Designing a minibinder against a DUF3102 domain-containing protein

This site mixes oily, polar and charged side chains across a few helices and loops. A binder must cover the nonpolar surface without stranding the groups that need partners. The target is a DUF3102 domain-containing protein from Hyphomicrobiales, possibly just one domain of it.

Target sequence: MQLAAESIIEVGRELIEQQASLGRGSFLAWIEAEFSMSQRTAYNFMAVHKKFGNKVATVASLPPTALYALAAPSTPDSIREELVAKMATSWQTASPRRPLSPLAAQSERYSE

Starting minibinder: SRAADALSAFFYGFQQGMDLDDIERNFPEEYRLFARYMTPDEARRARRLFREVKRSGGDASLAQYRRFLDIMGPVANRVQAAE

In silico complex, binder last:
Amino acid sequence: MQLAAESIIEVGRELIEQQASLGRGSFLAWIEAEFSMSQRTAYNFMAVHKKFGNKVATVASLPPTALYALAAPSTPDSIREELVAKMATSWQTASPRRPLSPLAAQSERYSE
Amino acid sequence: SRAADALSAFFYGFQQGMDLDDIERNFPEEYRLFARYMTPDEARRARRLFREVKRSGGDASLAQYRRFLDIMGPVANRVQAAE
Repeated sequence: MQLAAESIIEVGRELIEQQASLGRGSFLAWIEAEFSMSQRTAYNFMAVHKKFGNKVATVASLPPTALYALAAPSTPDSIREELVAKMATSWQTASPRRPLSPLAAQSERYSE
Repeated sequence: SRAADALSAFFYGFQQGMDLDDIERNFPEEYRLFARYMTPDEARRARRLFREVKRSGGDASLAQYRRFLDIMGPVANRVQAAE
């Protein structure tokens, strides 16, 4: 079962807050000890929050692979903005899409 | 939406340095959906573009990202209109 965009964004926010609290060296050790999460996965979630944390509804229907690709530093900002506009807004108007998944509980225990 | 899912698969593949054959193999439903609505010219331009980026190891330039949008945007619009 795939994680919902909301869950990825929320975990990304929490990771950013912990990094700010712990400092970088302690943060990486904490990720390994507490979440069984790779450094790559943690930074993907953090990047998704940084790019989409204030526009969750806009990207709510996108799969995780799209979110990671759109949020990646290699994706130019103008391209990201245009793709999000095409993928997430006008194409989602046909019907209510999905109830929220119980992925929040799963994301606390999710490992890559 | 099916259009967003397929566009997402193509964009992910593009960024990972996949060509269209790789995308067909890894995302067969998304590939077939878009292929159905591509003109022959769009298919030819997409195949060339994705090969260029694959040969560079997935290091697409801004101009190549613009070409991606120019080709795939209209295709996505046709898929959405057919929904």

All structures and outcomes here come from a predictive model, not from measurement, and real binding may differ. Every mutation is made in the binder, on the best design so far, called the current lead.

1. Problem: In the model, do Q to A at position 15, Y to E at 65 and A to G at 76 tighten or loosen the complex? Solution: They loosen it greatly, and no reliable pose emerges. In the starting binder, Q15 hydrogen-bonds to target T75 and the A69 backbone, Y65 rests on target P76 and I79, and A76 meets target W91. Losing polar bonds, an aromatic ring or helix stability could each hurt, so blame cannot be assigned.

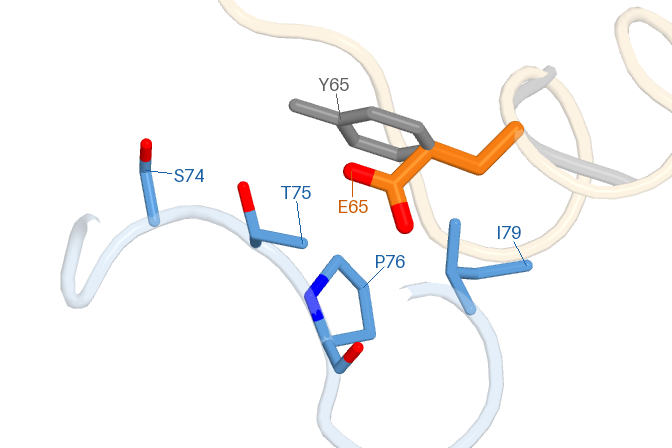
Y to E at position 65, overlaid on the earlier pose, with the old side chain gray, the new one orange and target S74, T75, P76 and I79 blue. Only one of the repeated predictions is pictured each time, with dashes for its possible hydrogen bonds; only those that persist from model to model count as bonds in the text.

2. Problem: What is the predicted binding outcome of E to R at position 83? Solution: No meaningful shift. Neither side chain holds a lasting target contact from this terminal position, which probably explains why reversing the charge matters little. Binder S1 also stops resting against target W91, at no evident cost.

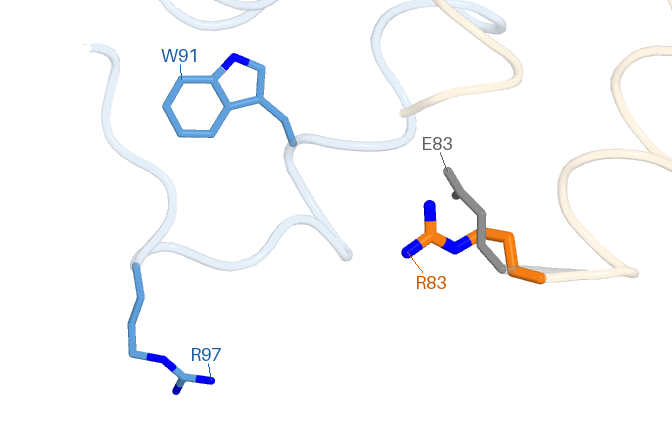
E to R at position 83, with target W91 and R97.

3. Problem: Does A to Q at position 4 weaken predicted binding? Solution: No, binding looks unaffected. Glutamine keeps alanine's contact with target W91 and adds a hydrogen bond to the target M87 backbone. That bond may only repay the cost of ordering a flexible side chain, and the current lead keeps alanine.

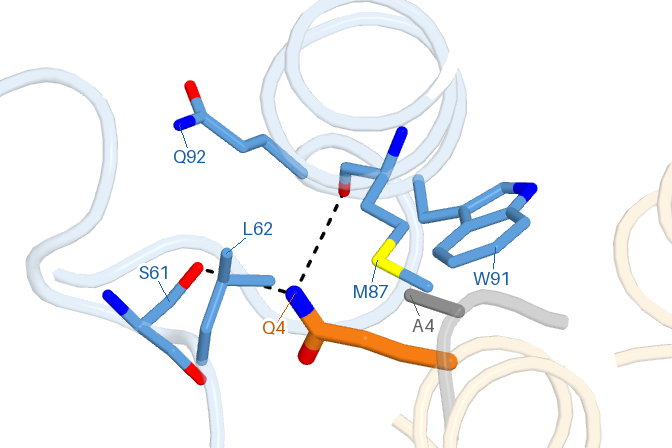
A to Q at position 4, with target M87, W91 and Q92.

4. Problem: State whether F to V at position 11 is favourable or unfavourable for predicted binding. Solution: Strongly unfavourable, with no dependable placement of the binder. The F11 ring extends from helix 1 to target A69, L70, T75 and L83. Valine is also nonpolar, but it is probably too short to fill this space and is less suited to a helix.

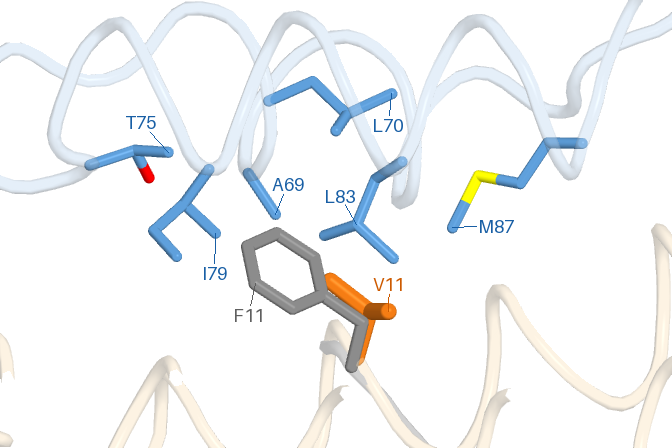
F to V at position 11, overlaid on the earlier pose, with target A69, L70, T75 and L83.

5. Problem: Is the variant with Q to R at position 15 predicted to bind more tightly than the current lead? Solution: Yes, and it becomes the current lead. Arginine gives up glutamine's hydrogen bond to the target A69 backbone, but still lies against that residue, keeps the bond to T75 and adds one to S74. Its length and multiple donors plausibly suit this hydroxyl-bearing loop. Binder L7 also gains contact with target K86.

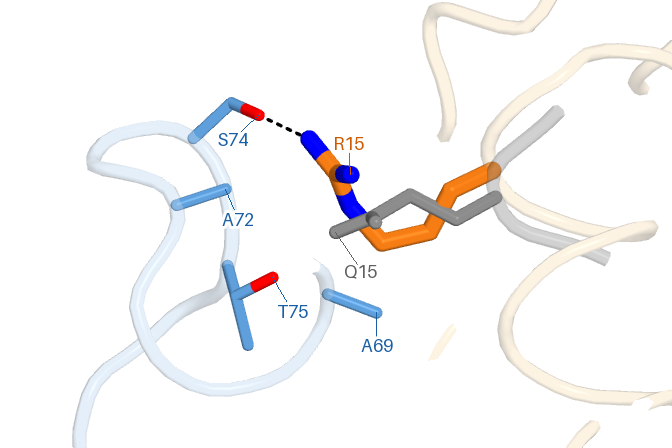
Q to R at position 15, with target A69, S74 and T75.

6. Problem: Does L to N at position 69 tighten or loosen the modelled complex? Solution: It loosens it severely, leaving the pose uncertain. From helix 5, binder L69 nestles against target I79, E82 and L83. Asparagine is similar in size, but its polar amide is probably a poor partner for this largely oily patch.

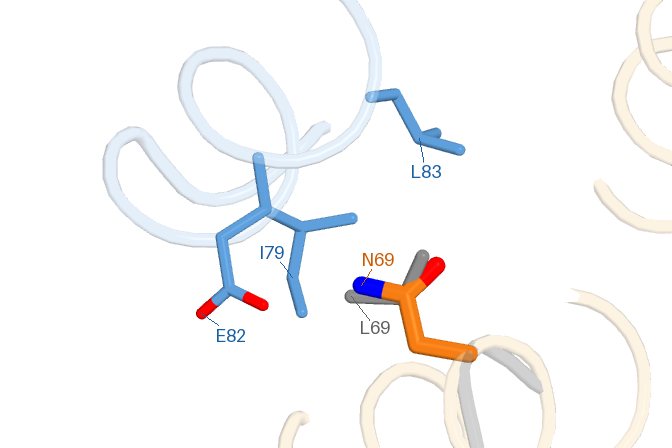
L to N at position 69, overlaid on the earlier pose, with target I79, E82 and L83.

7. Problem: What is the computed binding outcome of D to E at position 5, A to H at 76 and N to D at 77? Solution: An improvement, and all three are carried forward. Where A76 has no stable contact in the current lead, histidine leans on target K86 and hydrogen-bonds to target S90. At binder position 77, a hydrogen bond to K86 becomes a salt bridge. Position 5 has no lasting contact either way, while binder F11 gains contact with target T75. The helix 5 interactions are a plausible cause, but the pose moves and no mutation is tested alone.

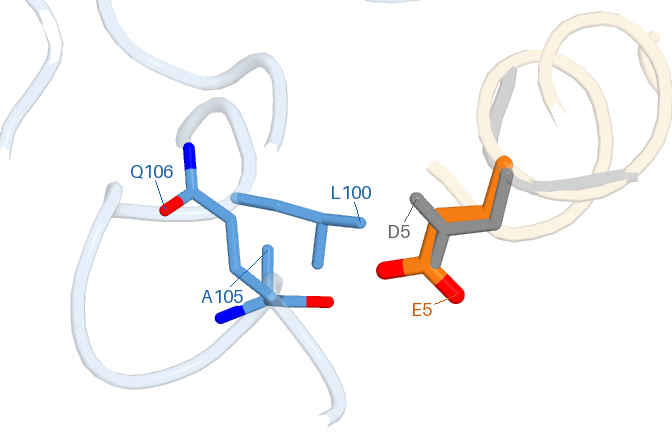
D to E at position 5, with the old binder overlaid on the new pose, and target L100, A105 and Q106.

8. Problem: Does A to G at position 4 weaken modelled binding? Solution: No, it looks unaffected, and alanine stays. The methyl group of A4 meets target M87, whereas glycine only grazes M87 and S90. Together with the glutamine result, this suggests that the side chain here contributes little.

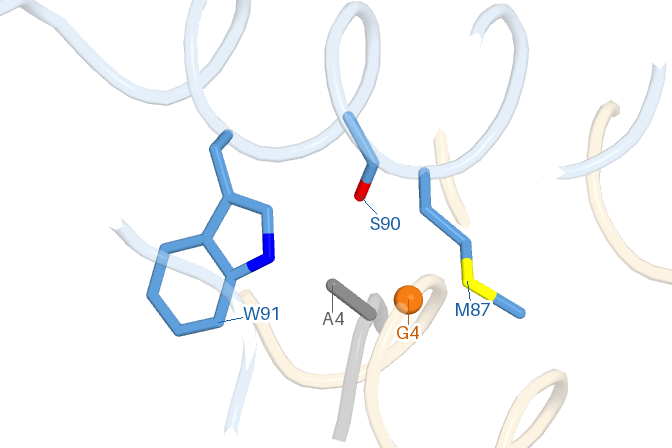
A to G at position 4, with target M87, S90 and W91.

9. Problem: State whether R to L at position 15 with E to V at 83 is favourable or unfavourable for expected binding. Solution: Highly unfavourable. Leucine still meets target A69 but cannot make arginine's hydrogen bonds to target S74 and T75, and the pose changes. Binder position 83 loses only a faint contact with target A94. Since it tolerates arginine in variant 2, position 15 is the likelier cause, though not isolated.

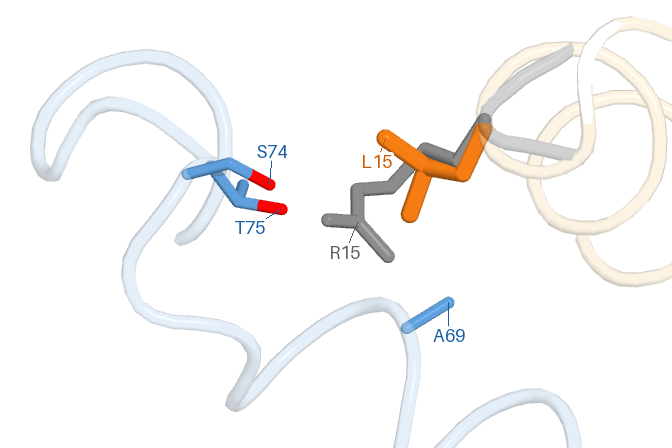
R to L at position 15, with the old binder overlaid on the new pose, and target A69, S74 and T75.

10. Problem: Is the variant with Y to I at position 12 expected to bind more tightly than the current lead? Solution: Yes, and it takes over as the current lead. Both side chains sit against target T65, so the contacts do not explain the gain. A compact nonpolar group may simply fit there better than a phenol ring.

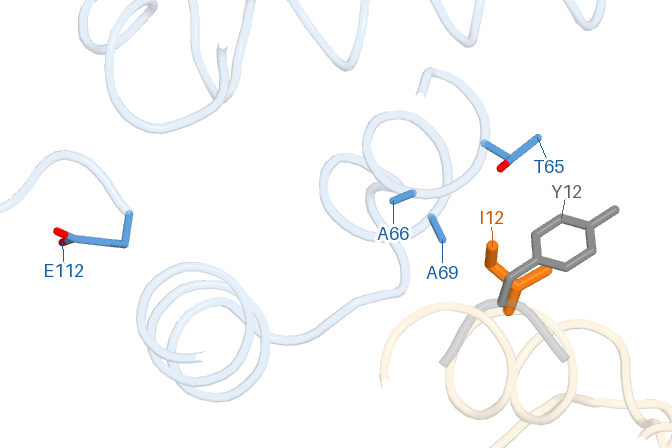
Y to I at position 12, with target T65, A66 and A69.

11. Problem: In the model, do L to E at position 69 and H to W at 76 tighten or loosen the complex? Solution: They loosen it. Glutamate keeps leucine's contacts with target I79 and E82, but loses L83 and brings negative charge close to E82. Tryptophan retains histidine's contact with target K86 and adds S90, to which binder Q80 now hydrogen-bonds. Salt bridges from binder R66 to target E82 and binder D77 to target K86 disappear. Charge repulsion is a reasonable suspect, but tryptophan may share the blame.

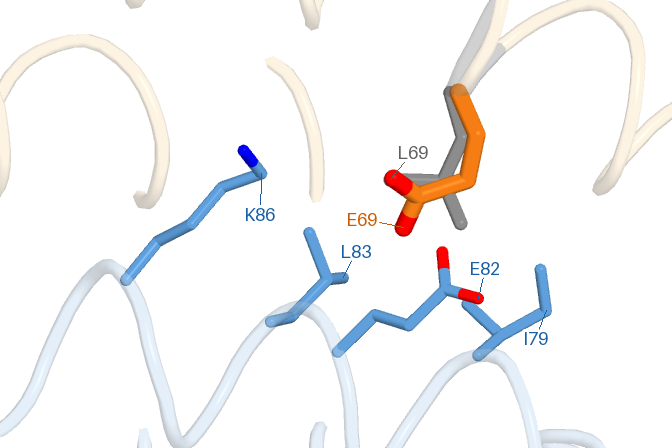
L to E at position 69, with the old binder overlaid on the new pose, and target I79, E82 and L83.

12. Problem: What is the predicted binding outcome of A to G at position 4 with L to D at 62? Solution: An improvement, giving a new current lead. Both positions lose contact: glycine only skims target M87 and W91, and aspartate only brushes target P76, where their predecessors sit snugly. Meanwhile, binder Y65 gains contacts with target S74 and T75, perhaps settling closer to that loop. Glycine alone is neutral in variant 8, which hints at D62, but aspartate is never tested separately.

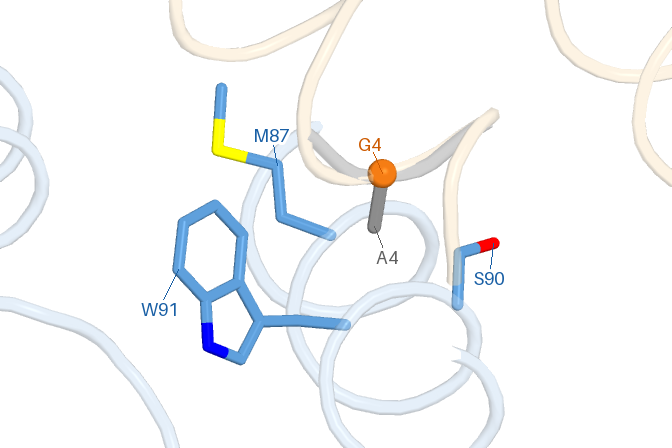
A to G at position 4, with the old binder overlaid on the new pose, and target M87, S90 and W91.

13. Problem: Do S to A at position 8 and F to L at 68 weaken computed binding? Solution: No, it looks unaffected, and neither is kept. Alanine meets target M87 just as serine does. Leucine loses phenylalanine's contact with target L83, and binder Y65 loses target T75, so these contacts appear dispensable here.

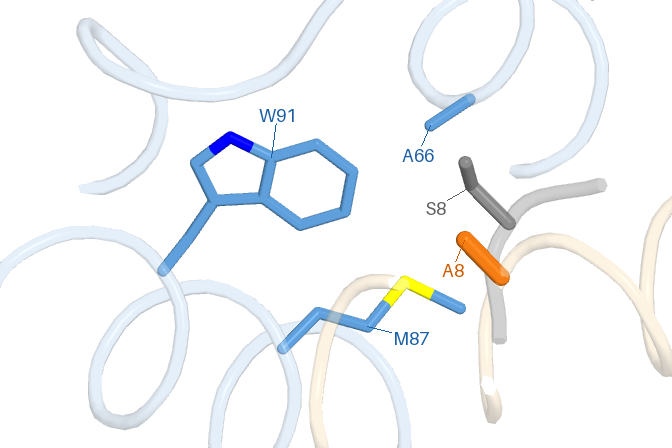
S to A at position 8, with target A66, M87 and W91.

14. Problem: State whether S to D at position 1, L to F at 7 and H to R at 76 are together favourable or unfavourable for predicted binding. Solution: Very unfavourable. Binder S1 hydrogen-bonds to the target S90 backbone, while aspartate only brushes target M87 and W91. Phenylalanine keeps leucine's contacts with target L83, K86 and M87, but is bulkier. Arginine still lies against target K86, trading histidine's hydrogen bond to S90 for one to the K86 backbone. The pose moves, and losing the hold on S90 may matter, but no single mutation can be blamed.

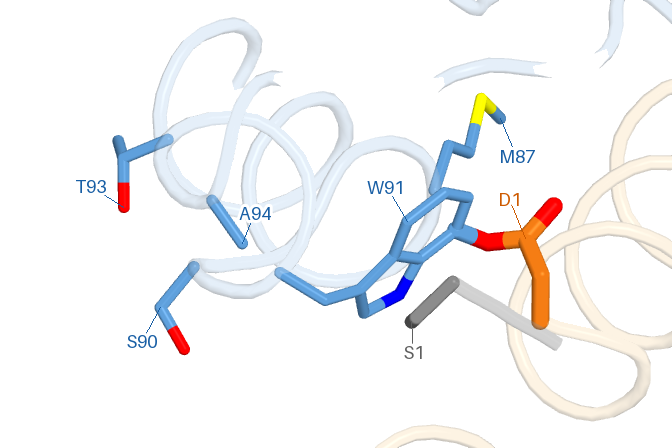
S to D at position 1, with target M87, S90 and W91.

15. Problem: Is the variant with G to L at position 4 and R to A at 15 predicted to bind more tightly than the current lead? Solution: No, predicted binding is much weaker. Leucine makes contact with target L62 and M87, going beyond glycine's light touch, but alanine loses arginine's hold on target A69, S74 and T75. Binder S8 also leaves target M87, and binder F11 leaves target T75. The lost hydrogen bonds probably matter, though crowding by leucine is not excluded.

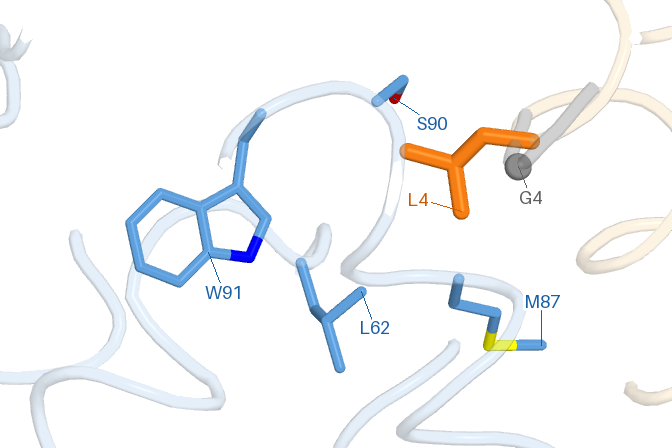
G to L at position 4, with target L62, M87, S90 and W91.

16. Problem: Do S to V at position 8 and R to S at 15 tighten or loosen the modelled complex? Solution: They loosen it sharply. Valine keeps the contact with target M87 and adds target A66. Serine only grazes target A69 and forms none of arginine's bonds to S74 and T75. Valine's effect is not isolated, but the pattern suggests that position 15 needs reach as well as polarity.

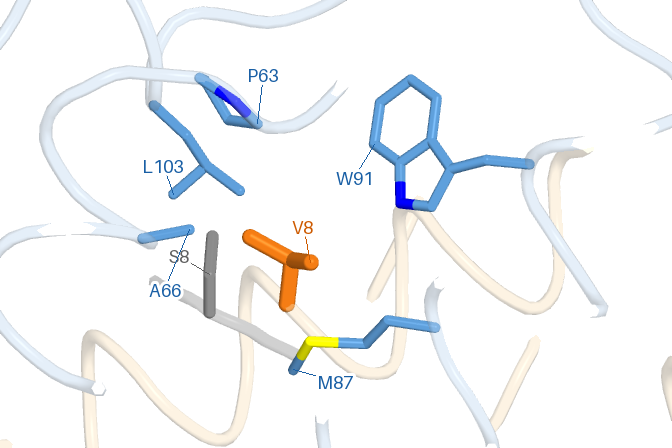
S to V at position 8, with target A66, M87 and W91.

The best design overall is variant 12, whose predicted interface is confident and whose predicted binding is far better than the start's. It carries G4, E5, I12, R15, D62, H76 and D77.

Final sequence: SRAGEALSAFFIGFRQGMDLDDIERNFPEEYRLFARYMTPDEARRARRLFREVKRSGGDASDAQYRRFLDIMGPVHDRVQAAE

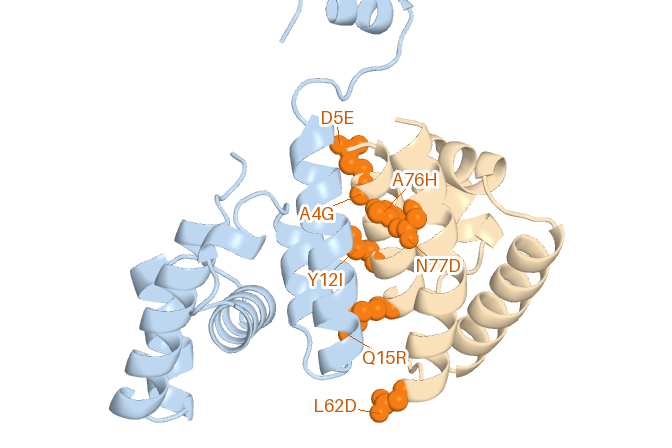
The whole final complex, with the target pale blue, the binder pale orange and side chains that differ from the start as orange spheres.

For this target, the predictions favour a nonpolar centre bordered by polar partners. The centre needs a large ring at binder position 11, facing target A69, L70, T75 and L83, and an oily side chain such as leucine at binder position 69, facing target I79 and L83. Binder L7 covers target L83, K86 and M87, binder Y65 lies along target S74, T75, P76 and I79, and isoleucine is preferred to tyrosine at position 12, beside target T65.

At the border, the predictions favour a long hydrogen-bond donor at position 15, with arginine reaching target S74 and T75. The final model also pairs binder S1, H76 and Q80 with target S90, and forms salt bridges from binder D77 to target K86, R66 to target E82, and E5 and E30 to target R98, though none is tested alone. Binder positions 4 and 83 tolerate some variety.

The predictions argue against shrinking F11, putting polar or acidic groups at position 69, or replacing R15 with a short or purely nonpolar side chain, though the evidence for the acid and for these R15 replacements comes from combined mutations.